Client: My target is the transcriptional repressor NrdR: MKCPFCGFADTRVIDSRLGKEGNNIRRRRECSQCERRFTTFERVEDMLPLIIKKDARRQPFDRKKVIGGIQRACEKRPVSIATIEKIVDTLERQLQESGEREIESKIIGQAVMDALHDLDQVAYVRFASVYRQFKDINEFMAELKDILAEGGNVRDN

The starting binder is this nanobody: DVQLVESGGGLVQPGGSLRLSCAASGFLISLATMGWFRQAPGKEREFIGAILGLLGKTYYADSEQGRFTISRDNSKNTLYLQMNSLRPEDTAVYYCAKLRYRRGGYFSPSDADYWGQGTLVTVSS

Backbone model:
């Protein structure tokens, strides 16, 4: 790492300490040329995208908010918290692997609805009714009709 | 802009294997419902199989008899179709599609929001 004082390319680590939360490493470095010392922090680059809300605002991905939304839709449904956490873990991993810097919230919402669609159709409808903010009963009834047409032919492995 | 580009088609002998690729842009393939279709000359597009949304459950048309496998590589934003034990009747143009999610083992061409341009597979001795 380049020395910030003299620009010499060769600096060495003389001390390393893991941060209290385990998500960074504090390093003390010394320049081989000017012998000055400085501190650097090493952390995993944040690969989770910013979430673009409907009003164009950017917000960090909030795991707790996503879990909370799914939990409310799954209230009194046979969907365990472990299953809900697995959905969100999968979502986070896929967002990290994509390398995208920003993603629209509607894409995340659709991904969650698709996952619920497979797990519990009632939880799916409850999540969709809040998340999509259906404009009228006709739009809601169209969604229900689509679900009913699907349910007659499903074969899982 | 959503774009889908199939590749990997070509000439293969009966009993052979081939892997098709579908490079996606404009959306995250790992969060989408994706499918493979094929169209033989003079016939309509026929559903082959799909991989569904975030959890990635797969469904296949009964006509494929376990010969085909759908997978995806999220880091490359790419969908794959592995085809084994190929037969002359598998000769067709193969298309990937971004599908509207629906629960069920079968999708029709009307369920597709976006199509690729297709890649030709010829199975001939």
């Amino acid at each position: 790492m380049k020395c910030p004082f003299c620009g010499f390319a060769d600096t060495r680590v003389i001390d390393s300490r893991l941060g209290k939360e385990g998500n960074n490493i504090r390093r003390r470095r010394e320049c081989s040329q000017c012998e000055r010392r400085f501190t650097t922090f090493e952390r995993v680059e944040d690969m989770l995208p910013l979430i673009i809300k409907k009003d164009a605002r950017r917000q960090p991905f909030d795991r707790k908010k996503v879990i909370g939304g799914i939990q409310r839709a799954c209230e009194k449904r046979p969907v365990s918290i472990a299953t809900i956490e697995k959905i969100v873990d999968t979502l986070e991993r896929q967002l990290q692997e994509s390398g995208e810097r920003e993603i629209e919230s509607k894409i995340i919402g659709q991904a969650v609805m698709d996952a619920l669609h497979d797990l519990d159709q009632v939880a799916y409808v409850r999540f969709a009714s809040v998340y999509r903010q259906f404009k009228d009963i006709n739009e809601f009834m169209a969604e229900l009709k689509d679900i009913l047409a699907e349910g007659g032919n499903v074969r899982d492995n | 802009d959503v774009q889908l580009v199939e590749s990997g088609g070509g000439l293969v002998q009966p009993g052979g294997s081939l892997r098709l690729s579908c490079a996606a842009s404009g959306f995250l393939i790992s969060l989408a419902t994706m499918g493979w279709f094929r169209q033989a000359p003079g016939k309509e597009r026929e559903f082959i199989g799909a991989i569904l949304g975030l959890l990635g459950k797969t469904y296949y048309a009964d006509s494929e008899q376990g010969r085909f496998t759908i997978s995806r590589d999220n880091s490359k934003n790419t969908l794959y179709l592995q085809m084994n034990s190929l037969r002359p009747e598998d000769t067709a143009v193969y298309y990937c599609a971004k599908l509207r999610y629906r629960r069920g083992g079968y999708f029709s061409p009307s369920d597709a929001d976006y199509w690729g341009q297709g890649t030709l597979v010829t199975v001939s001795s």

Where do they meet?

Consultant: On a mostly helical target surface, with a hydrophobic patch around L91, A111 and A115, and a polar stretch including D114, H117, D118 and E150. The binder's CDR1 and CDR2 loops bring leucines to the patch, while CDR3 meets the polar stretch. All structures and outcomes here are computed, not measured. Numbering is sequential along each chain, with no antibody scheme.

Client: What happens with L to V at position 55, K to R at 57 and Y to L at 59, all in CDR2?

Consultant: Predicted affinity is lower, so the starting design remains the current lead. Binder L55 originally rests against target A115, while binder K57 and Y59 graze target D118. The variant cannot be placed reliably, leaving the cause unclear.

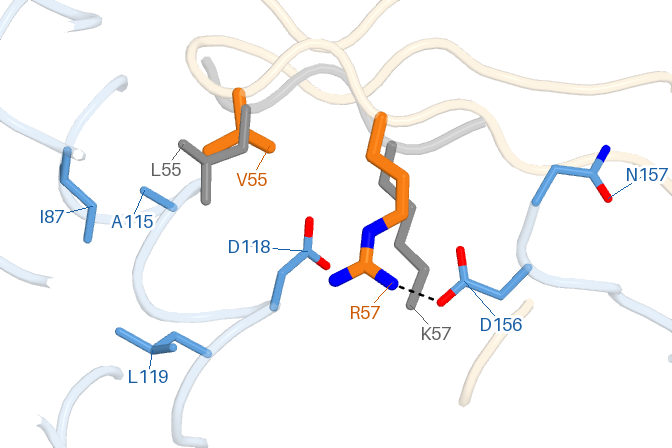
K to R at position 57 and L to V at 55, with old side chains gray, new ones orange, and target residues including A115 and D118 blue. The close-ups each come from a single predicted structure, whose polar contacts are dashed; the text goes by what most predictions agree on, which may be fewer bonds.

Client: And Y to F at position 101 with R to G at 103, in CDR3?

Consultant: This pair lowers predicted affinity. Binder Y101 hydrogen-bonds to target D118, and binder R103 lies against target H117, Q121 and E150. Removing the hydroxyl and the long side chain may cost those contacts, though the variant's pose is uncertain.

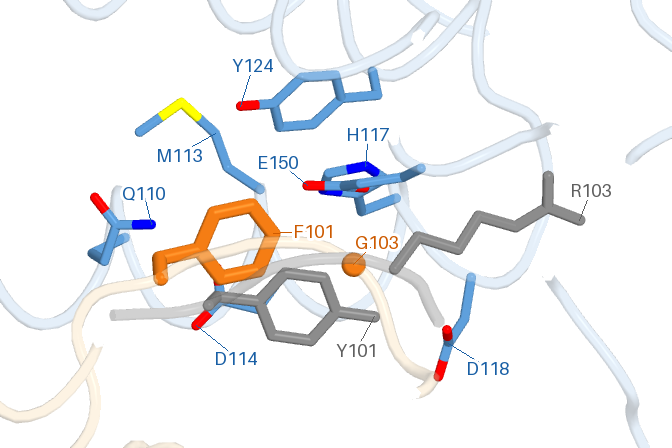
Y to F at position 101 and R to G at 103, overlaid on the earlier pose near target H117, D118 and E150.

Client: What about S to F at position 30 and L to F at 31, in CDR1?

Consultant: Predicted affinity is lower. Binder S30 hydrogen-bonds to target Q94, and binder L31 fits against target L91, Q94 and A111. Two rings could crowd this area, but there is no dependable pose to check.

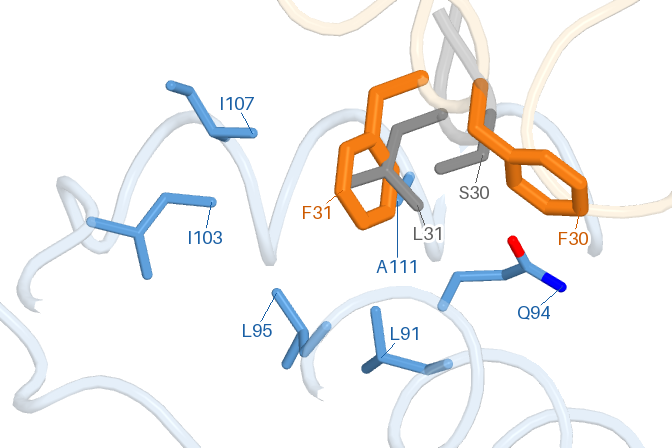
S to F at position 30 and L to F at 31, near target L91, Q94 and A111.

Client: How about T to S at position 33, in CDR1, with R to K at 103?

Consultant: Predicted affinity is higher, and this variant becomes the current lead. Binder S33 loses threonine's faint contact with target D114. Binder K103 keeps the backbone hydrogen bond to target E150 without arginine's packing. Elsewhere, binder N74 reaches target E97, while target Q94 loses binder L31 and trades a hydrogen bond with binder L54 for packing. These mixed changes do not clearly explain the gain.

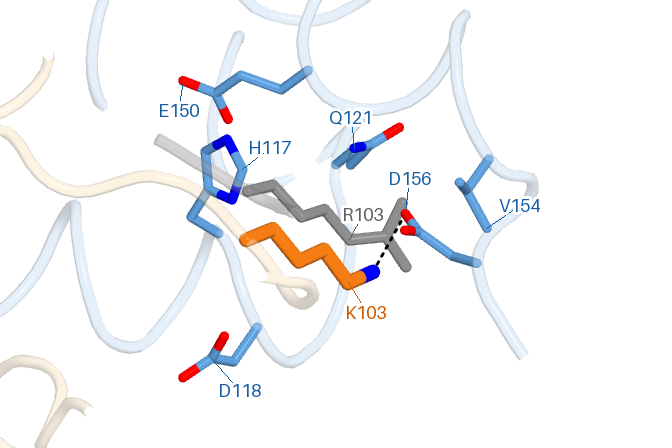
R to K at position 103, near target H117, Q121 and E150.

Client: What do Y to W at position 101 and R to L at 102 do?

Consultant: They give lower predicted affinity than the current lead. The binder shifts, and its residue 101 leaves target D114, H117 and D118 for Y124. Binder L102 only brushes target H117, whereas arginine lay against target E150. Losing these polar partners plausibly hurts.

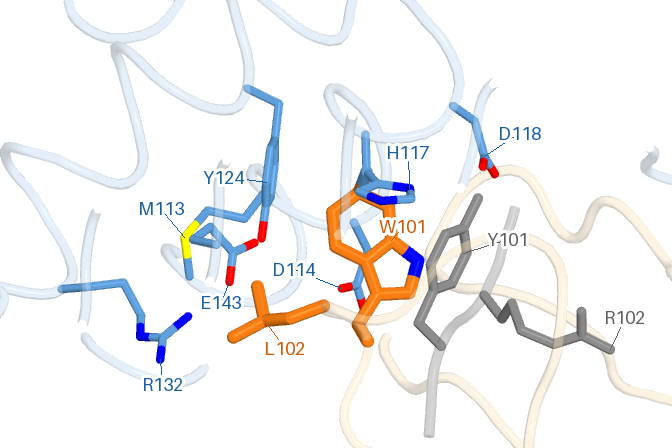
Y to W at position 101 and R to L at 102, with target H117, D118 and Y124.

Client: And one substitution per loop: L to H at position 28, L to W at 54 and Y to H at 101?

Consultant: Predicted affinity is far lower. In the current lead, binder L28 touches target E100 and I103, binder L54 meets target T90, L91 and Q94, and binder Y101 bonds to target D118. With all three altered and no reliable pose, the blame cannot be apportioned.

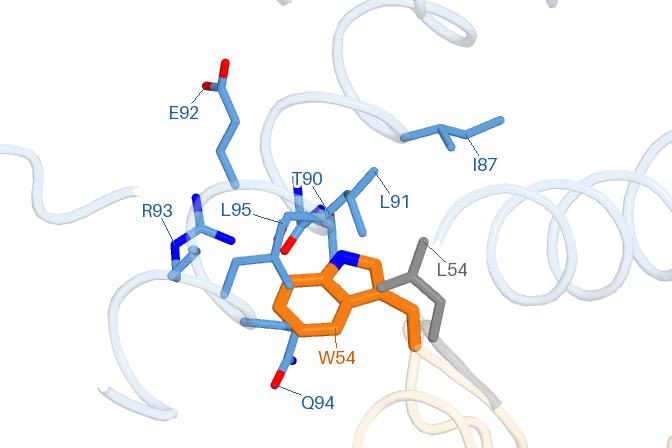
L to W at position 54, overlaid on the earlier pose near target T90, L91 and Q94.

Client: What about A to S at position 32, L to N at 52 and Y to W at 101, again one per loop?

Consultant: This variant has higher predicted affinity and takes over as the current lead. Binder N52 hydrogen-bonds to the backbone of target D114, where leucine had no lasting contact. In a shifted pose, binder W101 lies against target D114, H117 and D118, with backbone hydrogen bonds to D114 and H117 and a hydrogen bond to D118. Binder S33 now bonds to target D114, while binder position 32 stays unengaged. Tryptophan appeared in a losing variant earlier, so its value probably depends on the accompanying substitutions.

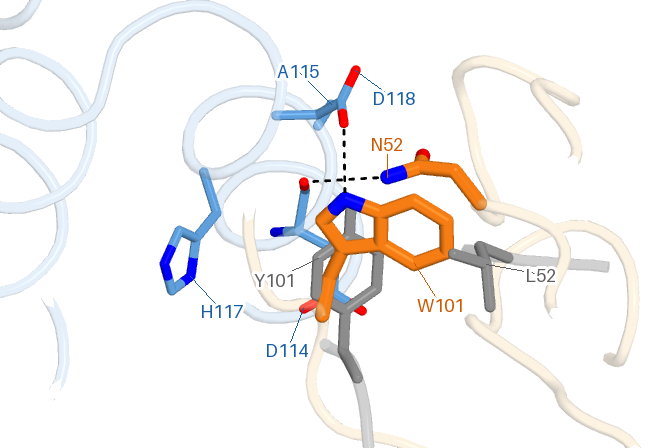
Y to W at position 101 and L to N at 52, near target D114, H117 and D118.

Client: How do L to T at position 28, L to F at 54 and R to N at 100 fare?

Consultant: Predicted affinity is much lower. Binder L28 contacts target S98, and binder L54 nestles among target L91, A111, V112 and A115. Replacing binder R100 might ease repulsion from target R132, but disturbed leucine packing could outweigh that. The new pose is unresolved.

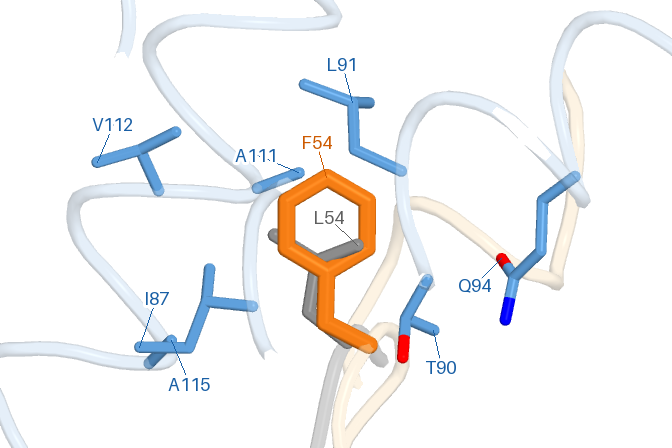
L to F at position 54, overlaid on the earlier pose near target L91, A111 and V112.

Client: And S to E at position 33 alone?

Consultant: That makes predicted affinity far lower. Binder S33 hydrogen-bonds to target D114, so glutamate would bring a longer, negative side chain toward a carboxylate. Repulsion or crowding is likely, although no trustworthy pose emerges.

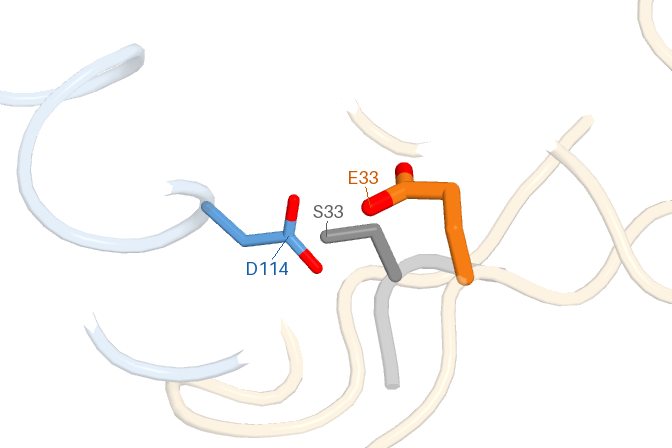
S to E at position 33, with target D114.

Client: What of L to A at position 31, G to R at 53 and R to Q at 102?

Consultant: Much lower predicted affinity results. Alanine trims binder L31, which leans on target L91 and Q94, and glutamine cannot keep binder R102's salt bridge to target E150. Binder G53 has no stable contact, but arginine adds bulk to CDR2. Any of these could matter, and the variant's placement is uncertain.

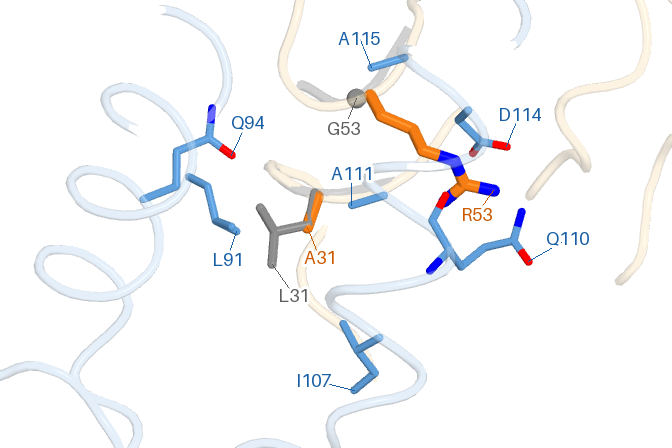
L to A at position 31 and G to R at 53, overlaid on the earlier pose near target L91, Q94 and A111.

Client: And S to H at position 33 with K to N at 103?

Consultant: Predicted affinity is far lower. Histidine may be too large for serine's place beside target D114, and asparagine may lack lysine's reach to target H117 and Q121. Without a reliable pose, both remain inferences.

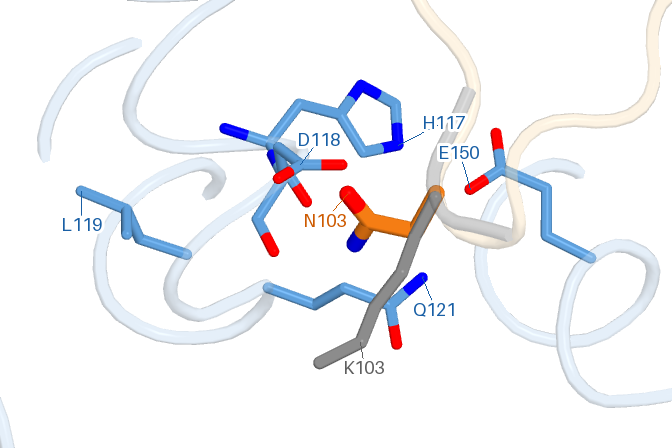
K to N at position 103, overlaid on the earlier pose near target H117, Q121 and E150.

Client: What does S to G at position 30 do?

Consultant: Predicted affinity is far higher, making this the current lead. Serine's hydrogen bond and packing with target Q94 dwindle to a light touch. Meanwhile, binder L54 gains target I87 and loses A115, and binder Y59 settles against target D118. Glycine's flexibility may let the loops seat better, though the contacts alone do not explain so large a gain.

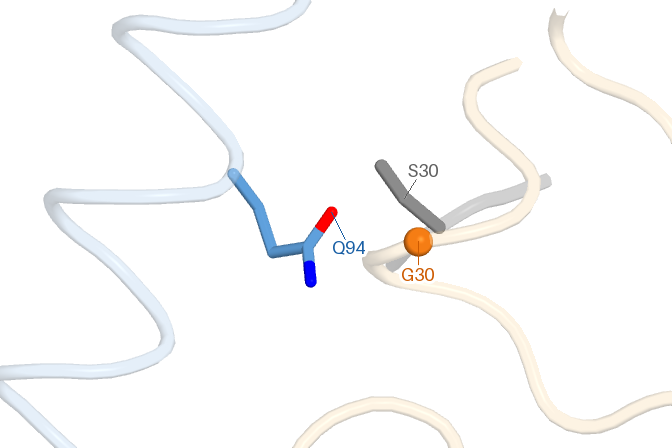
S to G at position 30, with target Q94.

Client: How about N to D at position 52 and W to Y at 101?

Consultant: Against the current lead, predicted affinity is far lower. Binder N52's bond to the target D114 backbone gives way to a negative charge near target D118. The pose moves, and binder Y101 merely grazes target R132, away from tryptophan's partners. Tyrosine engaged those partners in earlier designs, so repulsion from the new aspartate may contribute.

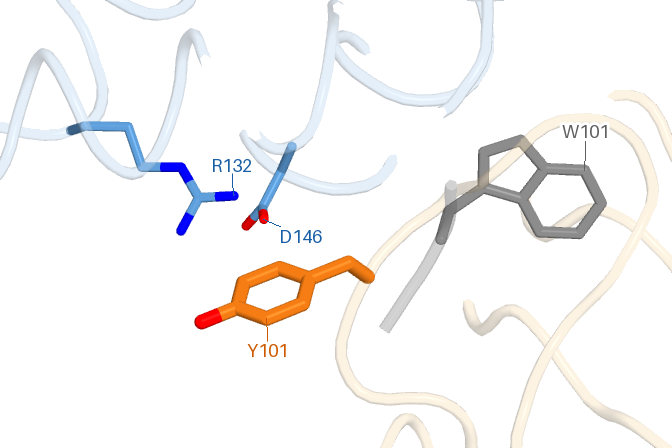
W to Y at position 101, with the old binder overlaid on the new pose near target R132 and D146.

Client: And N to W at position 52 with R to N at 102?

Consultant: The pair leaves predicted affinity much lower. The binder repositions, with only glancing contacts from both new residues. Its N52 and S33 hydrogen bonds to target D114 vanish, as does the salt bridge to target E150, which probably accounts for the drop.

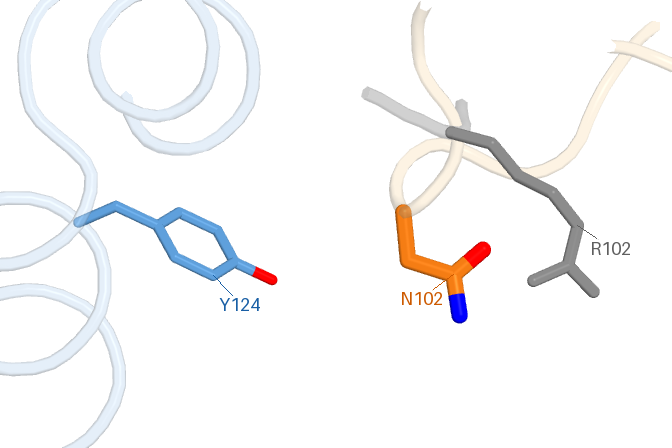
R to N at position 102, with the old binder overlaid on the new pose near target Y124.

Client: What about S to H at position 33 and W to H at 101?

Consultant: Predicted affinity is far lower. Both histidines contact target D114 in a shifted pose, binder H101 with a hydrogen bond, but tryptophan's contacts with target H117 and D118 disappear. Binder N52's bond and some leucine packing go too, suggesting a wider disruption.

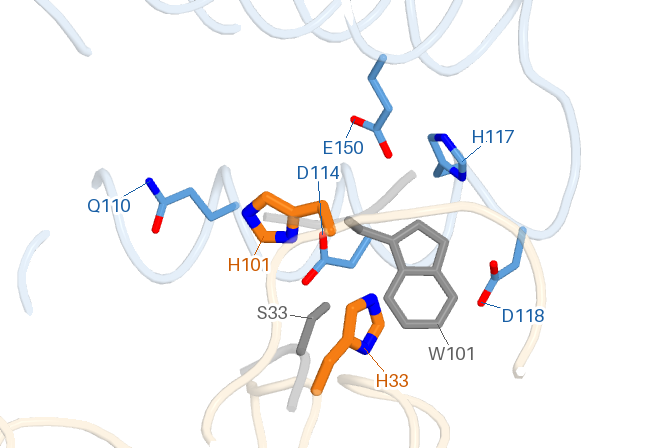
W to H at position 101 and S to H at 33, near target D114, H117 and D118.

Client: And N to Y at position 52 by itself?

Consultant: Predicted affinity comes out much lower. Binder Y52 rests on target D118 instead of bonding to the D114 backbone. As the pose shifts, binder S33 loses target D114, and binder L54 and L55 lose target V112 and I87, respectively. The ring seems too bulky for asparagine's role.

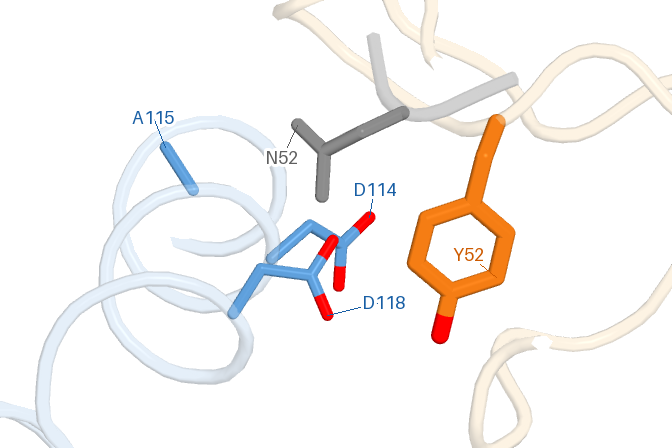
N to Y at position 52, near target D114, A115 and D118.

Client: Which design is best overall?

Consultant: The current lead, with far higher predicted affinity than the start: DVQLVESGGGLVQPGGSLRLSCAASGFLIGLSSMGWFRQAPGKEREFIGAINGLLGKTYYADSEQGRFTISRDNSKNTLYLQMNSLRPEDTAVYYCAKLRWRKGGYFSPSDADYWGQGTLVTVSS

It carries S to G at position 30, A to S at 32, T to S at 33, L to N at 52, Y to W at 101 and R to K at 103.

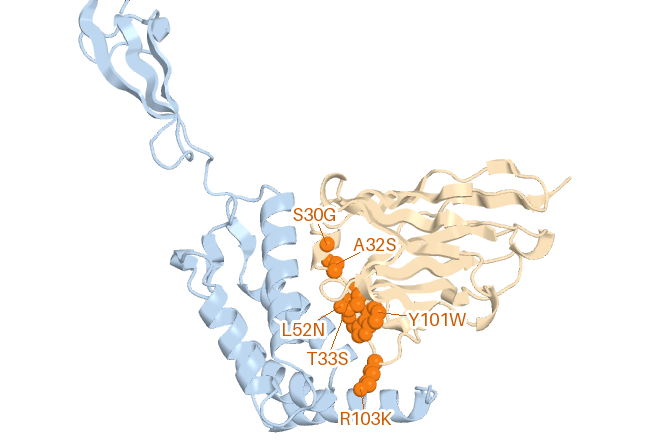
The final complex, with the target pale blue, the binder pale orange and side chains differing from the start as orange spheres.

Client: So what does this target want from a binder?

Consultant: The predictions favor leucines at binder positions 31, 54 and 55, covering the target patch of I87, L91, A111, V112 and A115, with binder L28 against target S98 and E100. Beside target D114, they favor compact, neutral hydrogen-bonders, binder S33 and N52. Binder W101 supplies a broad aromatic side chain across target D114, H117 and D118. Positive binder K57 and R102 pair with target D118 and E150, respectively, supported by hydrogen bonds from binder Y59 and K103. At binder position 30, glycine is preferred even at the cost of a hydrogen bond.

They argue most directly against glutamate at binder position 33 and tyrosine at 52, suggesting that acids and bulky rings are best avoided at both. Replacing the interface leucines or removing binder R102's charge is also disfavored, though that evidence comes only from combined substitutions.